Student: What is the target, and where does the binder sit on it?

Tutor: It is a phage tail protein, or possibly one domain of it. The site spans several strands and the loops beside them, and the binder is a nanobody.

Student: Here are the sequences, each numbered sequentially rather than by an antibody scheme.

Target: MTPASYVRSILVNKISQLPNLSAEHIHAFFVGNDLTNTDPILVITELPDYSQDYGNSRPVSVKKQVQIEFYYPKDYQEDMSAIEQAVKDLLLANDLYCNSDAGHVLTPDTQNIENTLKFIYTKEEI

Starting nanobody: QVKLEESGGGLVQAGGSLRLSCAASGRTFSINLMGWFRQTPGKERELVAAINLRYGVTHYADSVKGRFTISRDNAKSTVYLQMNSLKPEDTAVYYCAAFDPSDFKQYWGPGTQVTVSS

Folding the sequences together gives this model.
Amino acid sequence: MTPASYVRSILVNKISQLPNLSAEHIHAFFVGNDLTNTDPILVITELPDYSQDYGNSRPVSVKKQVQIEFYYPKDYQEDMSAIEQAVKDLLLANDLYCNSDAGHVLTPDTQNIENTLKFIYTKEEI
Amino acid sequence: QVKLEESGGGLVQAGGSLRLSCAASGRTFSINLMGWFRQTPGKERELVAAINLRYGVTHYADSVKGRFTISRDNAKSTVYLQMNSLKPEDTAVYYCAAFDPSDFKQYWGPGTQVTVSS
């Protein structure tokens, strides 16, 4: 299972703990055929590996890095920070640590809000 | 507000190669995801390859790994799909797609036919 699909599976398996999110709006790699204009869209992508640990000159563990891009519809009225914190708490409970929070920014044309969170976790290699 | 145009499709013999291009025009500065889908009659579109334009990270469907390569032009919102070692099973209409978070929309090109003869 790819890192992005792994993270998506954690969120979807516990979707009831995530306010205002639905499994159908959480995507790995690309949005696809999501036609919502009222719900947040999450897109999970992989970043280059954060670091590798070695034994006997071979990797024994790797720190994987993923990002979650939160895209909010225009005029979104719900508490975006509460949504993002619930995701952070769930991923922390699964040993994924948020190491970057870009903060809420407006898109230039349509005044949609977005945020990007980055997470690291350790995957054992051998 | 964003227009996608594919080019480079056509007829090719099995084992051959083809390069598809997708040019995004219009208000392209906020597009952050682009990719290629394909569709055969009677089936849903399937993701073939995707690229995150902000970070350059790529993803491929298992059926095309090692044969197809997605890439981008650094100077513009244009992506390419290099298709090598083509098989008859790759015959499909190939669609370019882009997601623009600034208007909360996914855009599709009109599609280009790729036909691989045995």
């Amino acid at each position: 299972m790819t890192p992005a699909s792994y993270v998506r599976s954690i969120l979807v398996n516990k979707i009831s703990q995530l306010p205002n999110l639905s499994a159908e709006h959480i995507h790995a790699f690309f949005v696809g055929n999501d036609l919502t204009n009222t719900d947040p869209i999450l897109v999970i992508t992989e970043l280059p590996d954060y670091s590798q640990d070695y034994g006997n000159s071979r990797p024994v563990s790797v720190k994987k890095q993923v990002q979650i891009e939160f895209y909010y519809p225009k005029d979104y009225q719900e508490d975006m920070s509460a949504i993002e914190q619930a995701v952070k708490d769930l991923l922390l409970a699964n040993d994924l640590y948020c190491n970057s929070d870009a903060g809420h920014v407006l898109t230039p044309d349509t005044q949609n809000i977005e945020n990007t969170l980055k997470f690291i976790y350790t995957k054992e290699e051998i | 507000q964003v227009k996608l145009e594919e080019s480079g499709g056509g007829l090719v013999q099995a084992g051959g190669s083809l390069r598809l291009s997708c040019a995004a025009s219009g208000r392209t500065f906020s597009i952050n995801l682009m990719g290629w889908f394909r569709q055969t009659p009677g089936k849903e579109r399937e993701l073939v390859a995707a690229i995150n334009l902000r970070y350059g990270v790529t993803h491929y469907a298992d059926s095309v790994k090692g044969r197809f390569t997605i890439s981008r032009d650094n100077a513009k919102s244009t992506v390419y799909l290099q298709m090598n070692s083509l098989k008859p099973e790759d015959t499909a209409v190939y669609y370019c797609a882009a997601f623009d978070p600034s208007d909360f929309k996914q855009y599709w090109g009109p599609g280009t036919q790729v036909t691989v003869s045995s």

How should I read the outcomes?

Tutor: All structures and binding outcomes here are computer predictions, not measurements. Each step changes the running best and is compared with it.

Student: The first substitution is S102D, in the nanobody's CDR3. What happens?

Tutor: Predicted binding is much stronger. Ser102 touches the target's Thr107 and makes a backbone hydrogen bond to Thr110. Asp102 lies along the target loop from Thr107 to Thr110, hydrogen bonding to those threonines and the backbone of Asp109 and Thr110, while its own backbone also bonds to Asn112. A carboxylate is a good acceptor for hydroxyls and backbone amides, which probably outweighs the like charge of nearby Asp109. The substitution is carried forward.

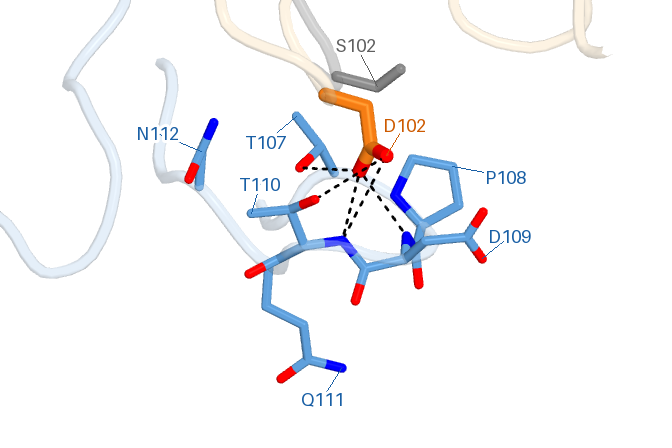
S102D beside target residues Thr107 to Asn112, with the old side chain gray, the new one orange and the target blue. Dashes in these pictures mark polar contacts in a single prediction; the text follows the consensus of the predictions, so the two can differ.

Student: What about Q106V, further along CDR3?

Tutor: It is expected to help. Gln106 touches the target's Phe30, Val31 and Gly32 and hydrogen bonds to the backbone there, whereas Val106 contacts only Val31. A compact hydrophobic contact may be worth more here than bonds made by a flexible polar side chain. Valine joins Asp102 in the running best.

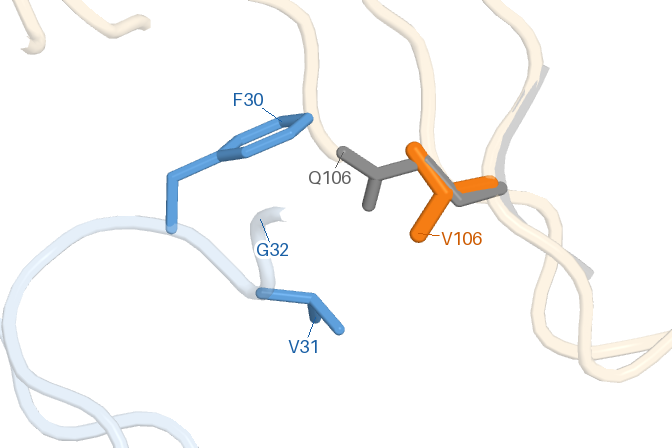
Q106V with the target's Phe30, Val31 and Gly32.

Student: And F99A, also in CDR3?

Tutor: Computed binding goes down sharply. Phe99 rests against the target's Phe30, Val31 and Tyr71, and with alanine the nanobody cannot be placed reliably. A methyl group presumably leaves that hydrophobic patch unfilled, so Phe99 stays.

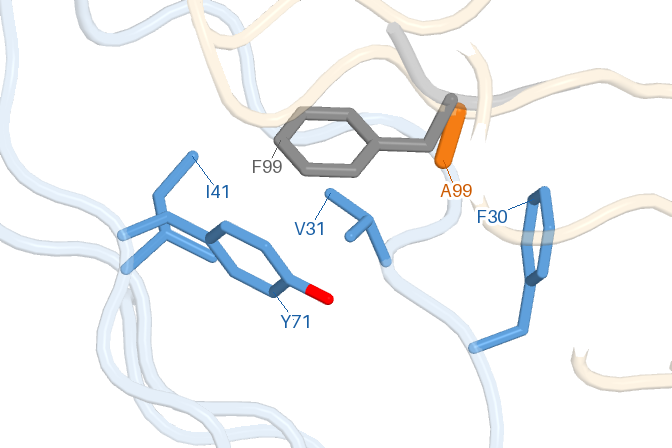
F99A overlaid on the earlier design's pose, with the target's Phe30, Val31, Ile41 and Tyr71.

Student: How does F104I fare in the same loop?

Tutor: Predicted binding is weaker. Phe104 nestles among the target's Thr36, Asn37, Ile41, Tyr71, Tyr72 and Pro73. Isoleucine keeps Ile41 and Tyr71 and reaches Asn112, but loses the rest, and contacts shift elsewhere too. It seems to cover this surface less well than a flat ring, and is dropped.

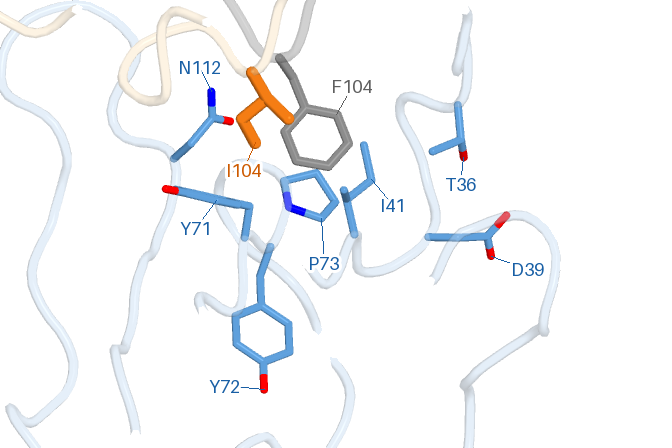
F104I among target residues including Thr36, Ile41, Tyr71 and Pro73.

Student: What does F104W do?

Tutor: That variant is predicted to bind far more weakly. Tryptophan touches everything phenylalanine does, plus the target's Asp39, so the contacts alone do not explain the loss. The larger ring may fit awkwardly, and Phe104 remains.

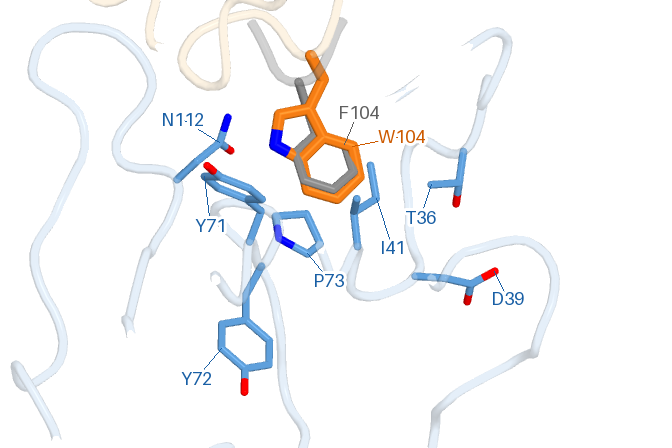
F104W with nearby target residues, including Asp39, Ile41, Tyr71 and Pro73.

Student: What comes of V106A?

Tutor: It is expected to hurt. Valine's contact with the target's Val31 gives way to a faint brush against Val31 and Gly32, and the nanobody's Asp102 loses touch with Pro108. Taken with glutamine, this suggests the position suits a compact hydrophobic group that is still big enough to reach Val31. We keep valine.

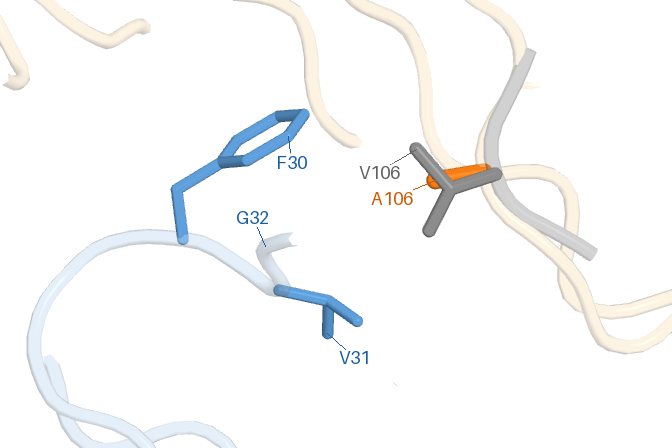
V106A next to the target's Phe30, Val31 and Gly32.

Student: How about G35R, at the end of CDR1?

Tutor: Computed binding falls steeply. Gly35 only grazes the target's Phe30, and the arginine variant has no dependable modelled placement. The nanobody's Leu33, Phe37 and Ala97 already surround Phe30, so there is probably little room for a long, charged side chain. Glycine stays.

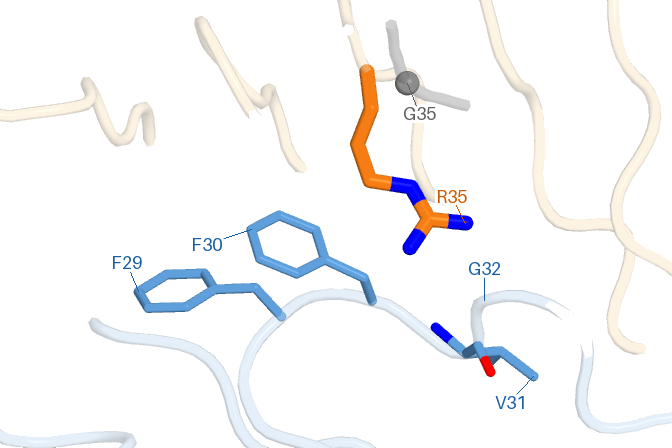
G35R near the target's Phe29, Phe30, Val31 and Gly32.

Student: And F104L?

Tutor: Predicted binding is much weaker. Of phenylalanine's target partners, leucine retains only Tyr71 and Pro73, and the nanobody's Asp102 loses its Pro108 contact. Since isoleucine and tryptophan also fall short, shape appears to matter here beyond hydrophobicity. The running best is unchanged.

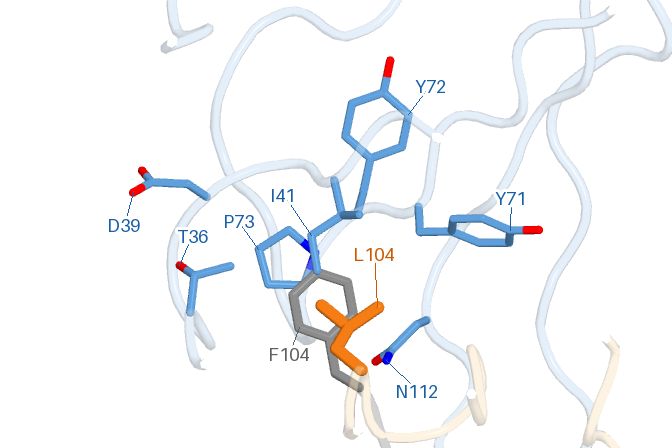
F104L among target residues including Ile41, Tyr71, Tyr72 and Pro73.

Student: F99Y adds a hydroxyl to the ring. What is the result?

Tutor: It is expected to hurt a great deal. Tyrosine still meets the target's Phe30, Val31 and Tyr71. Elsewhere some new contacts form, but hydrogen bonds vanish between the nanobody's Asn52 and the target's Glu69, and between its Asp102 and the target's Thr110. The hydroxyl may be hard to accommodate and nudge the nanobody aside. Phe99 is retained.

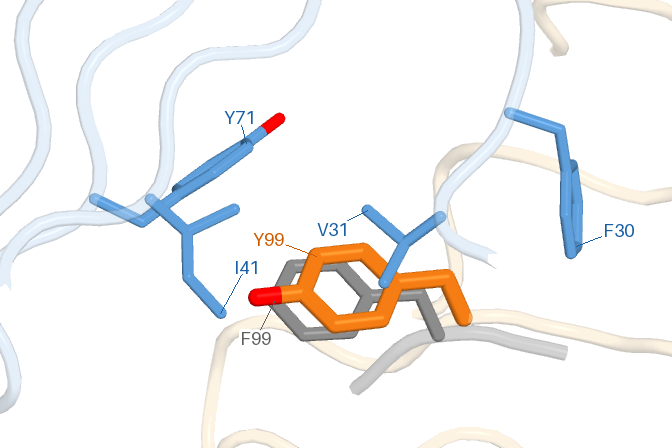
F99Y with the target's Phe30, Val31, Ile41 and Tyr71.

Student: What happens with F99L?

Tutor: Computed binding goes far down, and the model cannot settle on an arrangement for the complex. Leucine is hydrophobic but apparently cannot replace the ring against the target's Phe30, Val31 and Tyr71. Considering alanine and tyrosine too, the patch seems to want an aromatic ring without a polar tip, so phenylalanine stays.

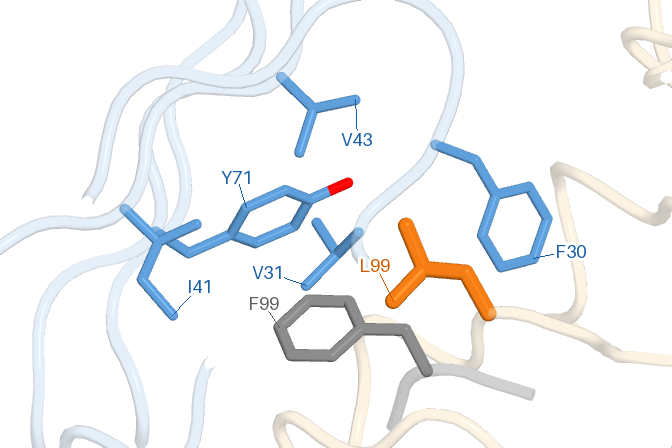
F99L with the target's Phe30, Val31, Ile41, Val43 and Tyr71.

Student: What does D102H do?

Tutor: The variant is predicted to bind much more weakly. Histidine touches only the target's Thr107. Aspartate's hydrogen bonds are gone, as is the backbone bond from the nanobody's Pro101 to the target's Asn112. Removing the like charge near Asp109 does not appear to compensate, and Asp102 is kept.

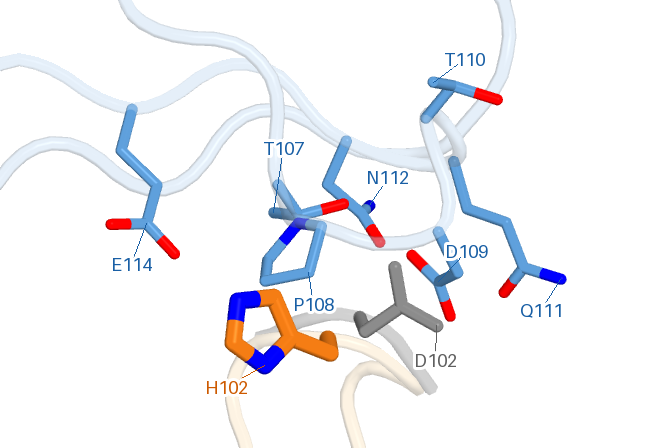
D102H beside the target's Thr107 to Asn112 and Glu114.

Student: And A98P, in CDR3?

Tutor: Predicted binding is weaker. Alanine and proline both lie at the fringe of the target's Phe30, so the effect looks indirect. Despite some new contacts, the nanobody's Asn32 loses its hydrogen bond to the target's Tyr71, and its Asp102 sits less closely against Pro108 and Thr110. Proline's constrained backbone may reshape the loop. Alanine remains.

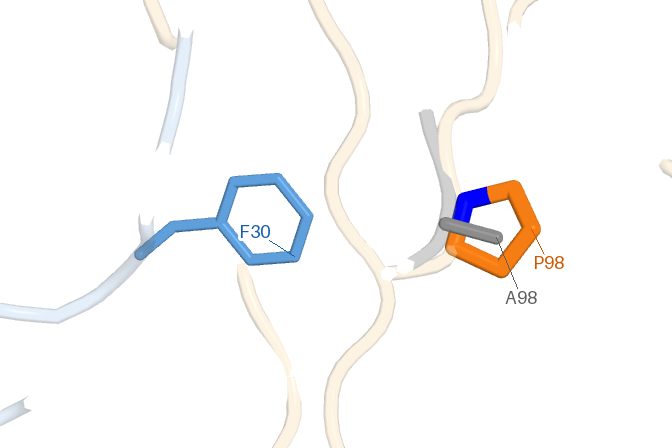
A98P near the target's Phe30.

Student: How does Y55V fare, in CDR2?

Tutor: Computed binding goes up. Tyr55 leans on the target's Gln67, while valine only skims Leu47 and Gln67. No added contact explains the gain, though the bulky ring may cost more to accommodate than it returns. Val55 enters the running best alongside Asp102 and Val106.

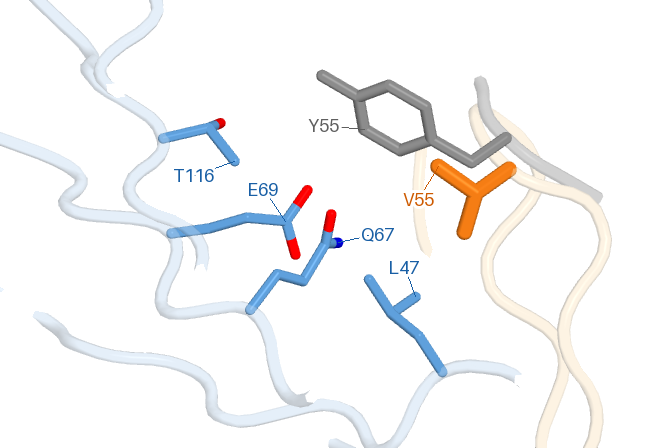
Y55V with the target's Leu47, Gln67, Glu69 and Thr116.

Student: What about S30Y, in CDR1?

Tutor: Predicted binding is essentially unchanged. The nanobody's Ser30 touches the target's Pro108. Tyrosine keeps that contact, adds Thr107 and Glu114, and hydrogen bonds to Glu114. These gains may be offset by the cost of immobilizing a larger side chain and displacing water. Serine stays.

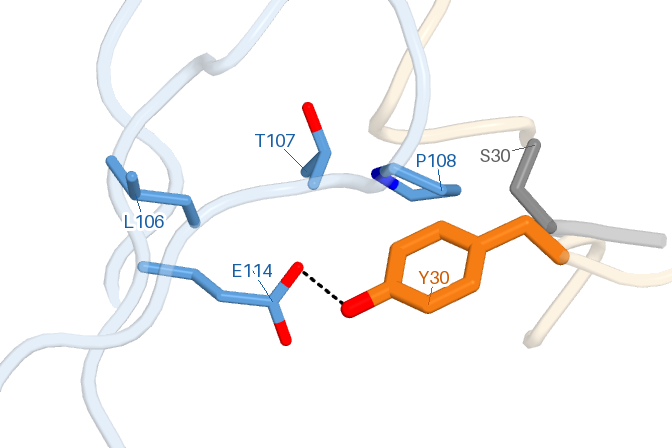
S30Y with the target's Leu106, Thr107, Pro108 and Glu114.

Student: And A97F, at the base of CDR3?

Tutor: It is expected to hurt. Both alanine and phenylalanine contact the target's Phe30, but with the larger residue the nanobody's Leu33 no longer does. The new ring probably crowds a spot that is already filled, so Ala97 is retained.

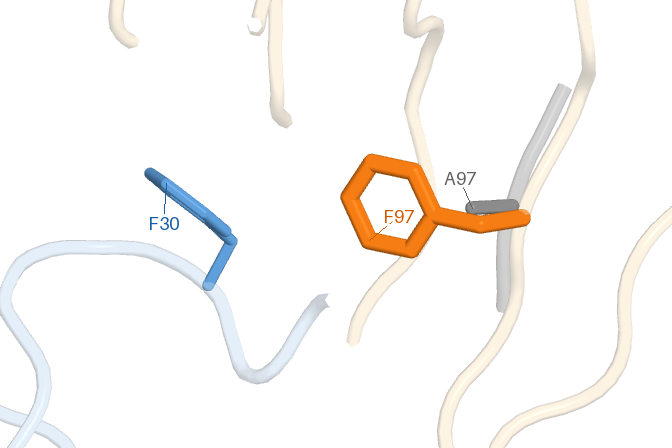
A97F beside the target's Phe30.

Student: What is the outcome of D102Y?

Tutor: Computed binding drops a long way. Tyrosine touches the target's Thr107 and Pro108 and keeps the backbone bond to Thr110, but aspartate's other hydrogen bonds disappear. Together with serine and histidine, this suggests that a short carboxylate fits this loop particularly well. Tyrosine is not adopted.

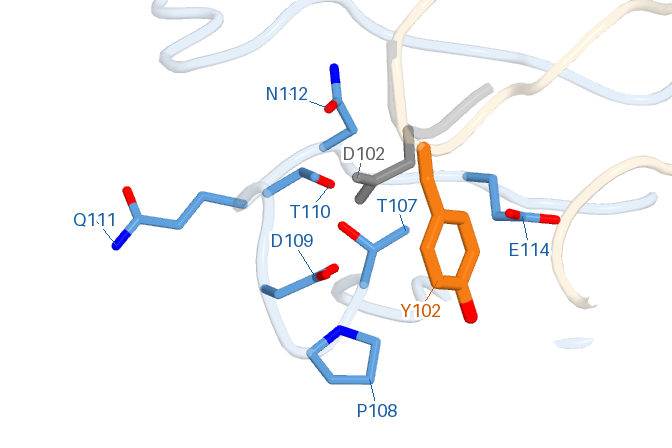
D102Y beside the target's Thr107 to Asn112 and Glu114.

Student: Which design comes out best overall?

Tutor: The one carrying Y55V/S102D/Q106V. It is predicted to bind much more tightly than the start, with a confidently modelled interface.

Its sequence is: QVKLEESGGGLVQAGGSLRLSCAASGRTFSINLMGWFRQTPGKERELVAAINLRVGVTHYADSVKGRFTISRDNAKSTVYLQMNSLKPEDTAVYYCAAFDPDDFKVYWGPGTQVTVSS

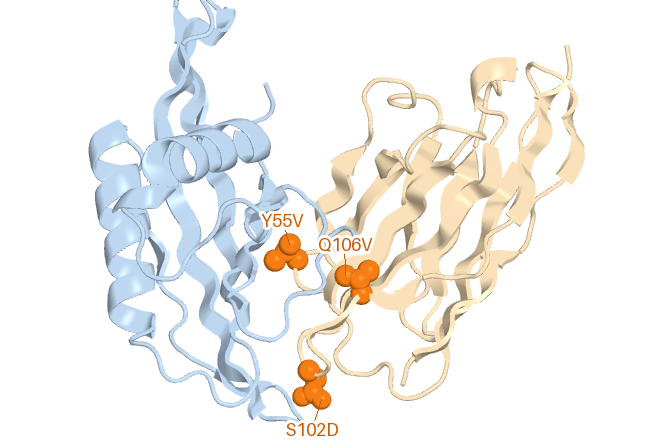
The whole final complex, with the target pale blue, the nanobody pale orange and the side chains that differ from the start as orange spheres.

Student: So what does this target want from a binder?

Tutor: The predictions favor an interface anchored by CDR3. They favor aspartate at nanobody position 102, hydrogen bonding into the target's Thr107 to Thr110 loop, and phenylalanine at both 99 and 104, against the target surface around Val31, Ile41, Tyr71 and Pro73. Valine is preferred at 106, facing the target's Val31, and over tyrosine at 55.

Around this core, the nanobody's Leu33 and Phe37 enclose the target's Phe30, while its Arg27 and Arg54 form salt bridges with Asp109 and Glu114, respectively, though no step tests these residues.

The predictions argue against bulk at nanobody positions 35 and 97, proline at 98, rings at 102, and even similar replacements for Phe99 or Phe104. They reward fit more than sheer contact, as tyrosine at 30 touches more of the target with no computed gain.